Shaping a small helical binder for a Flavobacterium DUF6265 protein

A glutamate stood out at this site, a charged side chain among the largely hydrophobic residues of neighbouring strands. It belonged to the target, a DUF6265 domain-containing protein from Flavobacterium. Every structure and outcome here was predicted by computer, and none was measured in an assay.

The target sequence: MKKITLFFVLTILASCSDKANLTDANWLVGNWKQKLKGAEMTETWSVESDSALIAKSFVITTENDTVFAEHVRLVQRHGNLIYIVTAIGQNDDKPVEFALTSKSDKRFVFENPEHDYPSKIVYENYGDSLKATISGLKDGAEMSEDFPMKKVK

The starting binder, 68 residues long: SFLEKLRNKLKELKESPFDMSELIEELEEIIKDFKNANKDSYFLAIIYRFFKLLFKIDEFEEEERKKQ

Predicted complex (target, then binder):
Amino acid sequence: MKKITLFFVLTILASCSDKANLTDANWLVGNWKQKLKGAEMTETWSVESDSALIAKSFVITTENDTVFAEHVRLVQRHGNLIYIVTAIGQNDDKPVEFALTSKSDKRFVFENPEHDYPSKIVYENYGDSLKATISGLKDGAEMSEDFPMKKVK
Amino acid sequence: SFLEKLRNKLKELKESPFDMSELIEELEEIIKDFKNANKDSYFLAIIYRFFKLLFKIDEFEEEERKKQ
Repeated sequence: MKKITLFFVLTILASCSDKANLTDANWLVGNWKQKLKGAEMTETWSVESDSALIAKSFVITTENDTVFAEHVRLVQRHGNLIYIVTAIGQNDDKPVEFALTSKSDKRFVFENPEHDYPSKIVYENYGDSLKATISGLKDGAEMSEDFPMKKVK
Repeated sequence: SFLEKLRNKLKELKESPFDMSELIEELEEIIKDFKNANKDSYFLAIIYRFFKLLFKIDEFEEEERKKQ
């Protein structure tokens, strides 16, 4: 009787991403912009420390009105990445945390199941451009929004 | 204010010589969502929907002018 039917439970899963290092996200560092009709979105990623990247994002109209501002910290905690977003200009300034749930060479997926919308944030690397996507349930319906940006400088 | 920008654009669409009814409906939904939103990531999505709608409006008006 042969007992070699015990399969490798770990082999395939171990190659997928048991660890995420902040250096996997270094491609974010830089200035990213999207021209809109009558406004511009900017997102600037920089190194904050050995364990954190920081981003500042704005939407500014051609009349110089800032209609949106937020900052993000992407931090390494316990072998994973946490995306921490704070909307600037709110007195509460309460951060919302999204944990990395999936990664590849060109794609990060961050999720917070305790948050209805967005509950999911995706960053996709296209080299000289990126696409950020937010998604989740709003009033029981799935919604999403894409934010494509080009790298400048 | 941004709400004032939305309302002014809505007025402009209603005064258009073209049939803007579908675009008006979309803008009315954006205004409704903006009034009900708080200032978080969802708020950004509403702002982006407006600026995307501005491109749709321009494309629609350009196509309508070509028919004339």

That glutamate, E145, paired with the binder's K52. Along the same third helix, L44, I47, Y48 and F51 lay against the target's strands, and Y42 reached in from the preceding loop. In each round, a script made replacements in the binder, and the result was compared with the parent, the best design so far.

Round one, Y42R+Y48N, left predicted binding about the same. Y42 had rested on the target's Y117 and K138, whereas arginine formed a salt bridge with E70. Asparagine gave up Y48's packing on Q34, L36 and M41 but hydrogen-bonded to E145 and the D146 backbone. Polar gains may have offset lost packing. The parent stayed.

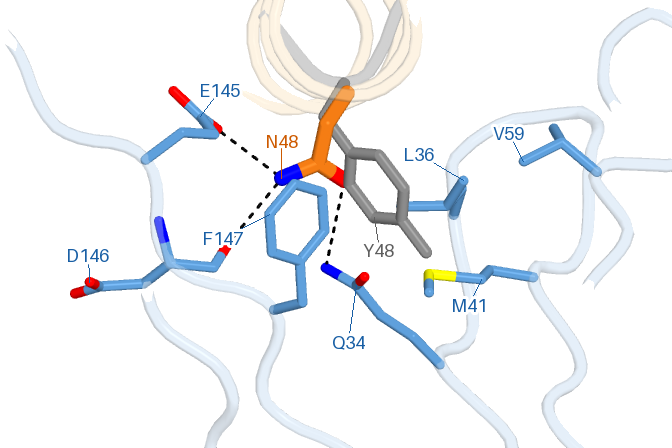
Y48N near the target's Q34, L36, M41, E145 and F147, with the old side chain gray, the new one orange and target residues blue. In every panel, a dashed line is a polar contact in that particular model; the text goes by what most predictions agree on, which may be fewer bonds.

Round two, Y42W+Y48K+F51M, was predicted to impair binding. The model could not place this variant reliably, so no new contacts could be read. It had altered three contacting aromatics at once, including F51, which had covered the target's L36, A39 and V59.

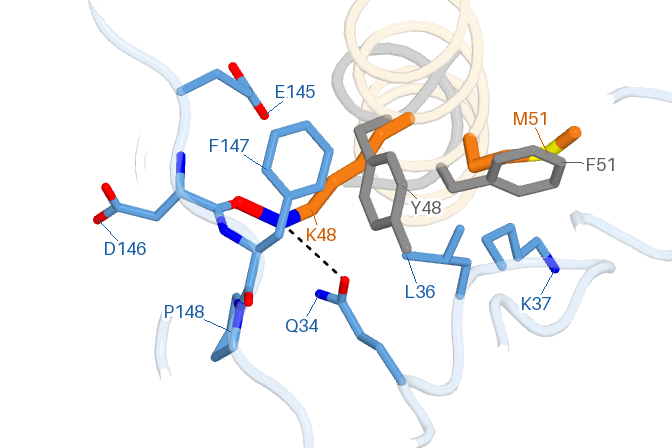
Y48K+F51M with the target's Q34, L36, K37, E145 and F147.

With F43K+A45P in round three, predicted binding was stronger. F43 had only grazed the target's F68, while lysine lay against Q90 with a backbone hydrogen bond. Position 45 traded contact with E145 for I134, and proline often suits the start of a helix. Meanwhile, the binder's Y42 gained F68 and a hydrogen bond to E70, and F51 reached V67. The helix apparently sat better, though neither replacement could be credited alone. This became the parent.

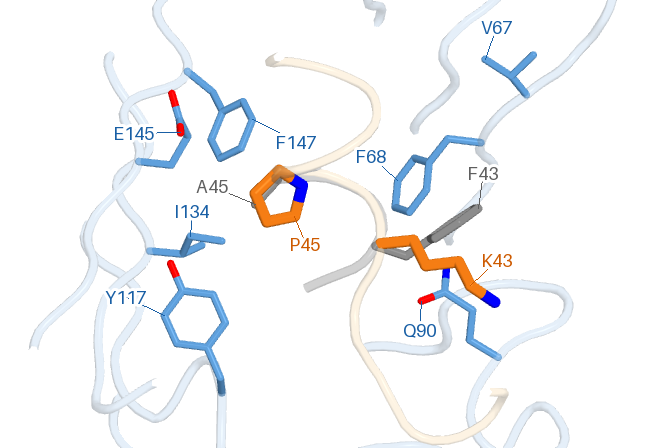
A45P+F43K with the target's F68, Q90, I134 and E145.

Round four brought Y42F+F51Y, which was inferior by the score. Without a hydroxyl, residue 42 lost its bond to E70 and moved toward the target's V85, V96, F98 and H115. With one added, residue 51 kept L36 and A39 but lost G38, V59, T61 and V67, perhaps because that mostly nonpolar patch accommodated a hydroxyl poorly.

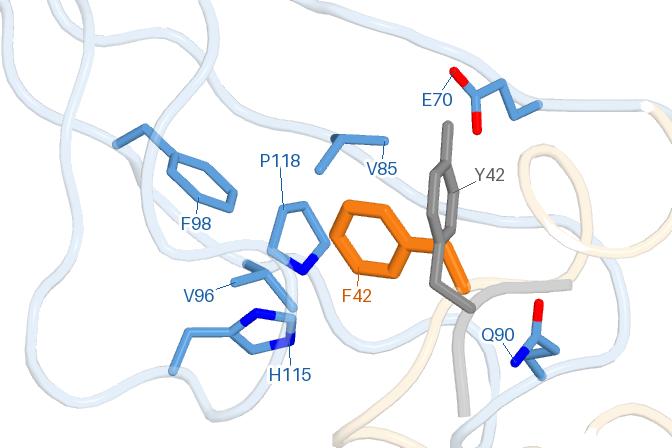
Y42F with the target's E70, V85, V96, F98 and H115.

K39Y+P45Y+Y48L, in round five, made the binder far less likely to bind, by the model. K39's backbone bond to the target's N91 vanished, and L48 lacked the tyrosine's contacts with Q34 and E145. Y45 touched P118 and F147 as well as I134, but the pose shifted and Y42 lost F68, E70 and I134. The bulkier residue may have displaced the helix.

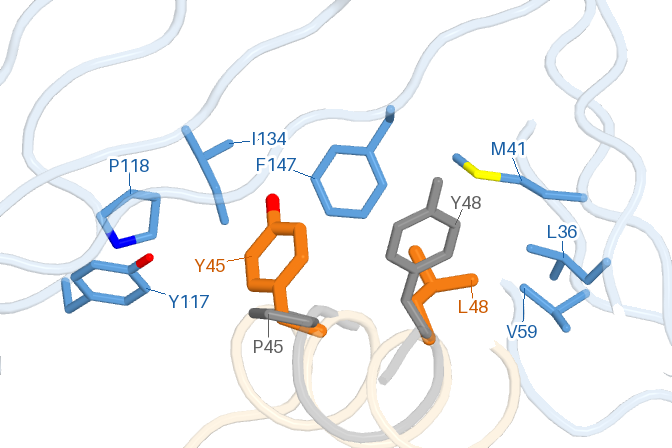
Y48L+P45Y with the target's L36, M41, P118, I134 and F147.

Round six, N38G+F55R, was predicted to improve binding and gave the next parent. The contacts did not explain why. Position 38 had no lasting partner before or after, and both residues at 55 merely brushed the target's K37. Glycine may have eased the loop, or arginine may have suited an exposed position.

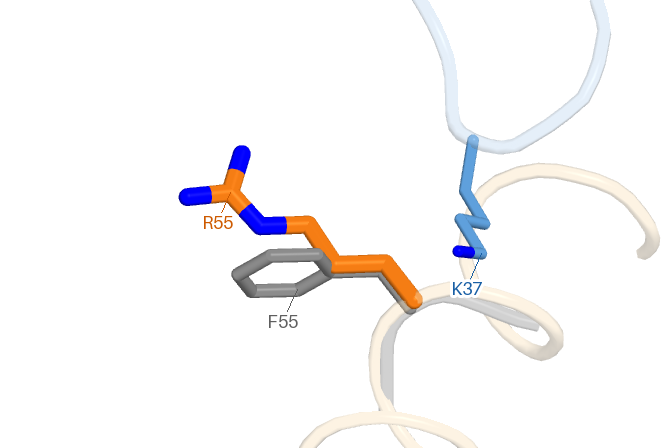
F55R beside the target's K37.

In round seven, D40N+F60K was level with the parent by the score and was not kept. Aspartate and asparagine alike only skimmed the target's N91, and position 60 stayed clear of the interface.

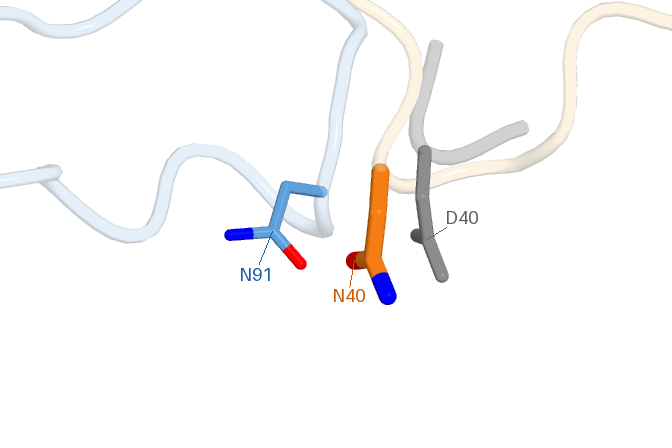
D40N beside the target's N91.

For Y48N+F51W, in round eight, predicted binding was much weaker. N48 bonded to the target's E145 and kept F147 but let go of Q34, L36 and M41. Tryptophan bonded to the K37 backbone while losing G38, V59, T61 and V67. Since Y48N had been tolerated in round one, the larger ring was a suspect, although both the parent and the accompanying replacement differed.

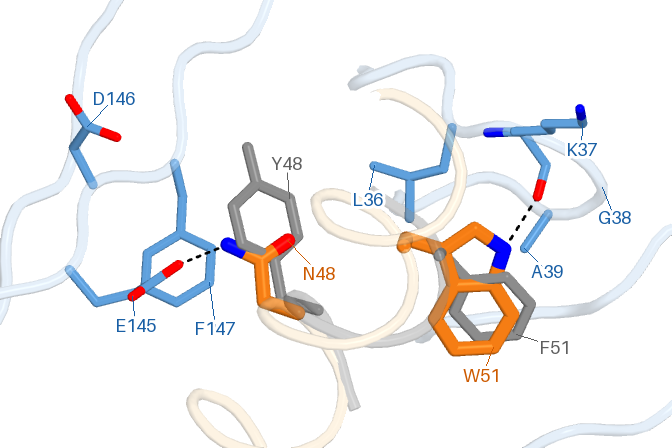
F51W+Y48N with the target's L36, K37, A39, E145 and F147.

Round nine, S41N+Y42F, was predicted to impair binding. Residue 41 made only glancing contacts either way. F42 retained the target's P118 but lost F68, A87, I134 and the E70 hydrogen bond. This echoed round four and suggested that the hydroxyl held the ring in place, though Y42F was never tested alone.

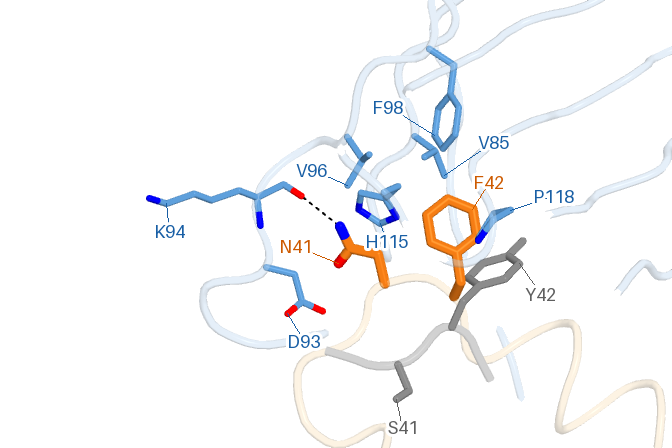
Y42F+S41N with the target's V85, V96, F98, H115 and P118.

K5R+K43R, in round ten, made no real difference to predicted binding. On the first helix, R5 kept the salt bridge to the target's D65 and added one to E63. R43 met Q90 just as lysine had. Either long, positive side chain seemed to serve, and the lysines stayed.

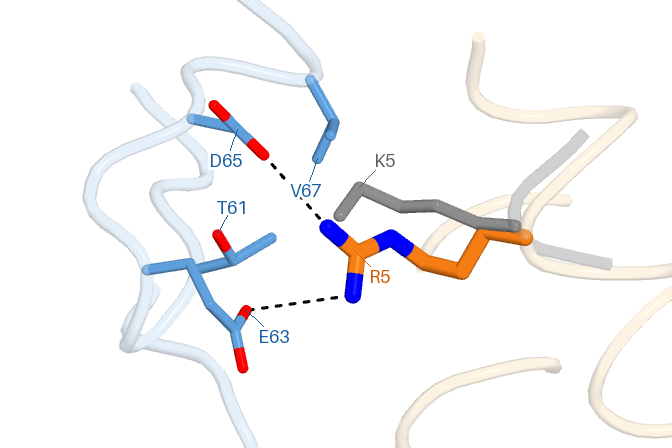
K5R with the target's T61, E63 and D65.

Round eleven, K5S+L44Y, was far inferior by the score. Serine exchanged the D65 salt bridge for hydrogen bonds to the target's T61 and E63. L44 had sat against F68 and F147, but tyrosine left F147 and reached E70, A87 and Q90, bonding to the backbone of A69 and I88. The pose moved, and the binder's Y42 lost F68, E70 and P118. The new ring had plausibly taken space that Y42 needed.

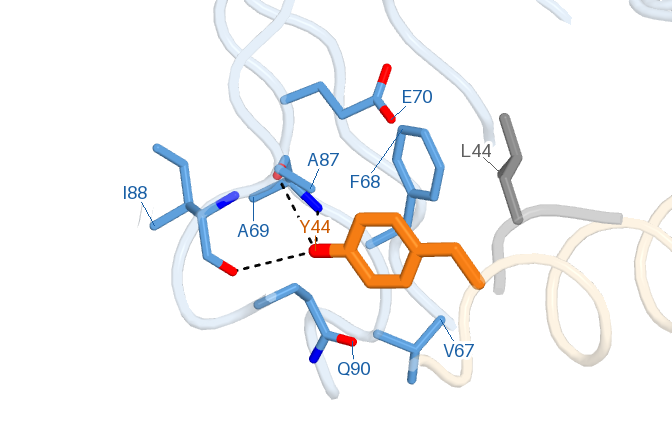
L44Y with the target's F68, A69, E70, A87, I88 and Q90.

After L54F+R55F in round twelve, the design was less likely to bind, by the model. Both rings packed against the target's K37, with F54 adding G38 and F55 adding L36, so lost contacts were not the explanation. Like round six, the result was consistent with a preference for a polar residue at 55.

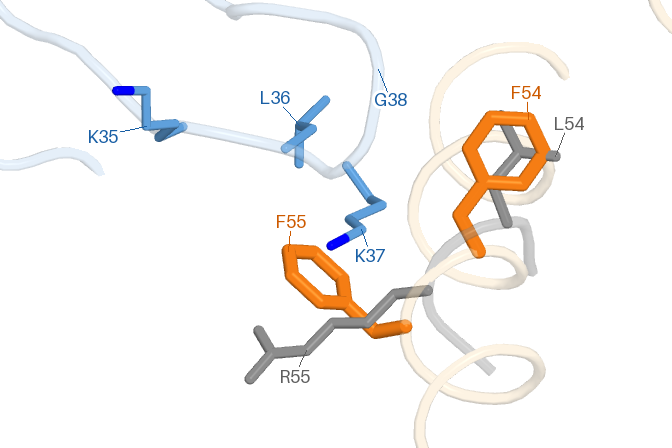
L54F+R55F with the target's L36, K37 and G38.

Round thirteen, K39R+R55K, left predicted binding essentially unchanged. R39 preserved lysine's backbone bond to the target's N91 and its salt bridge with D92, while K55 touched K37 as lightly as arginine had. Both swaps conserved charge, and the parent stood.

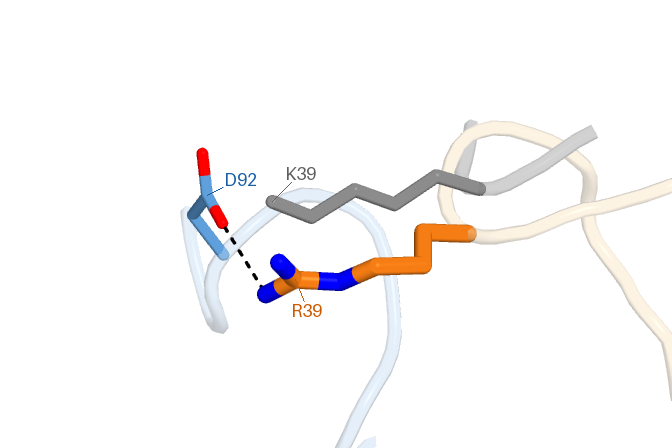
K39R beside the target's D92.

With S41A+Y48L in round fourteen, predicted binding was weaker. Alanine, like serine, scarcely reached the target's Q90. Leucine kept only F147, giving up Y48's hydrogen bond to Q34 and its packing on Q34, L36, M41 and E145. The shorter side chain was the likelier cause, as it could not span that surface.

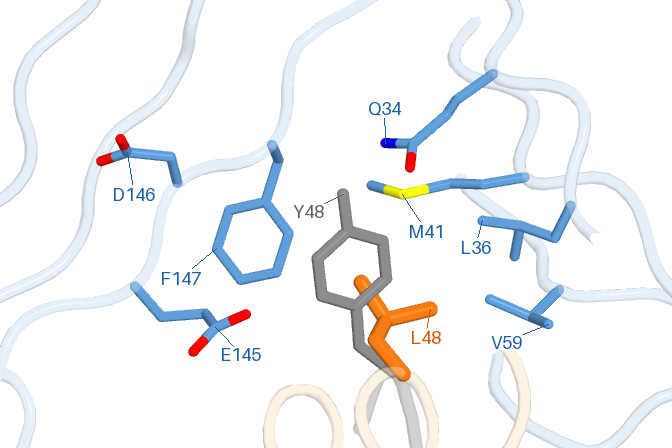
Y48L with the target's Q34, L36, M41, E145 and F147.

Round fifteen, E29K+R49S+D58E, was superior by the score and became the parent. Positions 29, on the second helix, and 49 had no persistent target contacts, and E58 kept the packing and salt bridge that aspartate had made with the target's K37. Glutamate's longer reach or its greater liking for helices might have helped, but the contacts showed no clear reason.

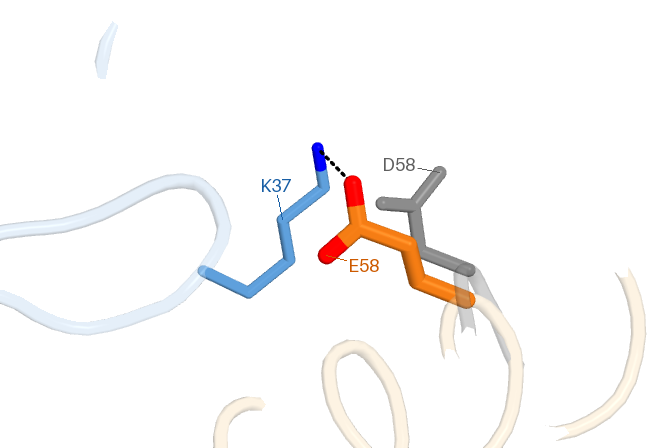
D58E beside the target's K37.

P17E+D40N+F60K, in round sixteen, was about as likely to bind as the parent, by the model, and was set aside. Positions 17 and 60 remained away from the target. Asparagine removed a like-charge encounter between the binder's D40 and the target's D92, with no evident benefit.

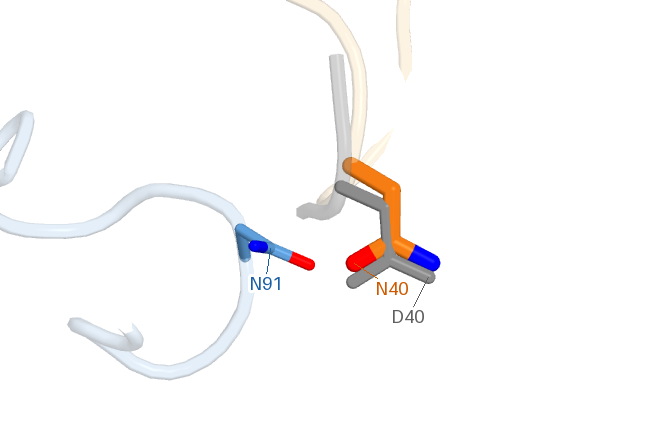
D40N next to the target's N91.

Round seventeen, K43E+F51L+L54F, was predicted to impair binding severely, and no trustworthy pose emerged. It reversed the charge beside the target's Q90, shrank the side chain covering L36, V59 and V67, and enlarged the one against K37. Their separate effects could not be resolved.

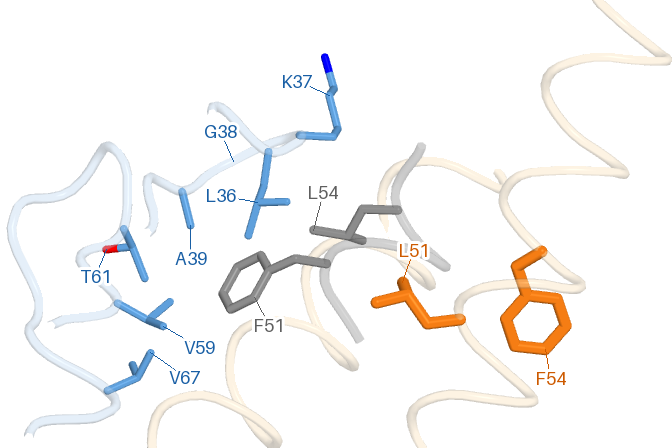
F51L+L54F laid onto the parent's pose, with the target's L36, K37, A39, V59 and V67.

The best design was therefore that of round fifteen, carrying E29K+N38G+F43K+A45P+R49S+F55R+D58E. Its predicted binding was far stronger than the starting binder's, and its interface was modelled with confidence.

The final sequence: SFLEKLRNKLKELKESPFDMSELIEELEKIIKDFKNAGKDSYKLPIIYSFFKLLRKIEEFEEEERKKQ

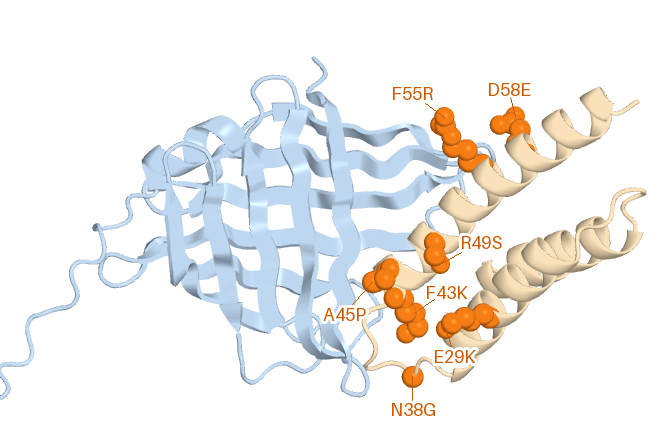
The final complex, with the target pale blue, the binder pale orange and side chains that differ from the start as orange spheres.

So what did this target want? Although replacements always came in groups, the predictions favored a closely fitted core. The binder's Y42 packed on the target's F68, A87, P118 and I134 while bonding to E70. Y48 spanned L36, M41 and F147 while bonding to Q34, and F51 offered a plain aromatic ring to L36, A39, V59 and V67. Between them, compact nonpolar residues suited L44, P45 and I47, the last of which was never varied.

Around that core, the predictions favored lysine or arginine at binder position 5 for the target's E63 and D65, at 39 for D92, at 43 beside Q90, and at the lightly engaged 55. The binder's K52, also untested, paired with E145, and an acid at 58 paired with K37. They generally disfavored designs that removed the hydroxyl at 42, shortened 48, replaced F51, or put bulky rings at 44, 45, 54 or 55. Extra contacts did not help predicted binding when they came with Y42 pushed out of place.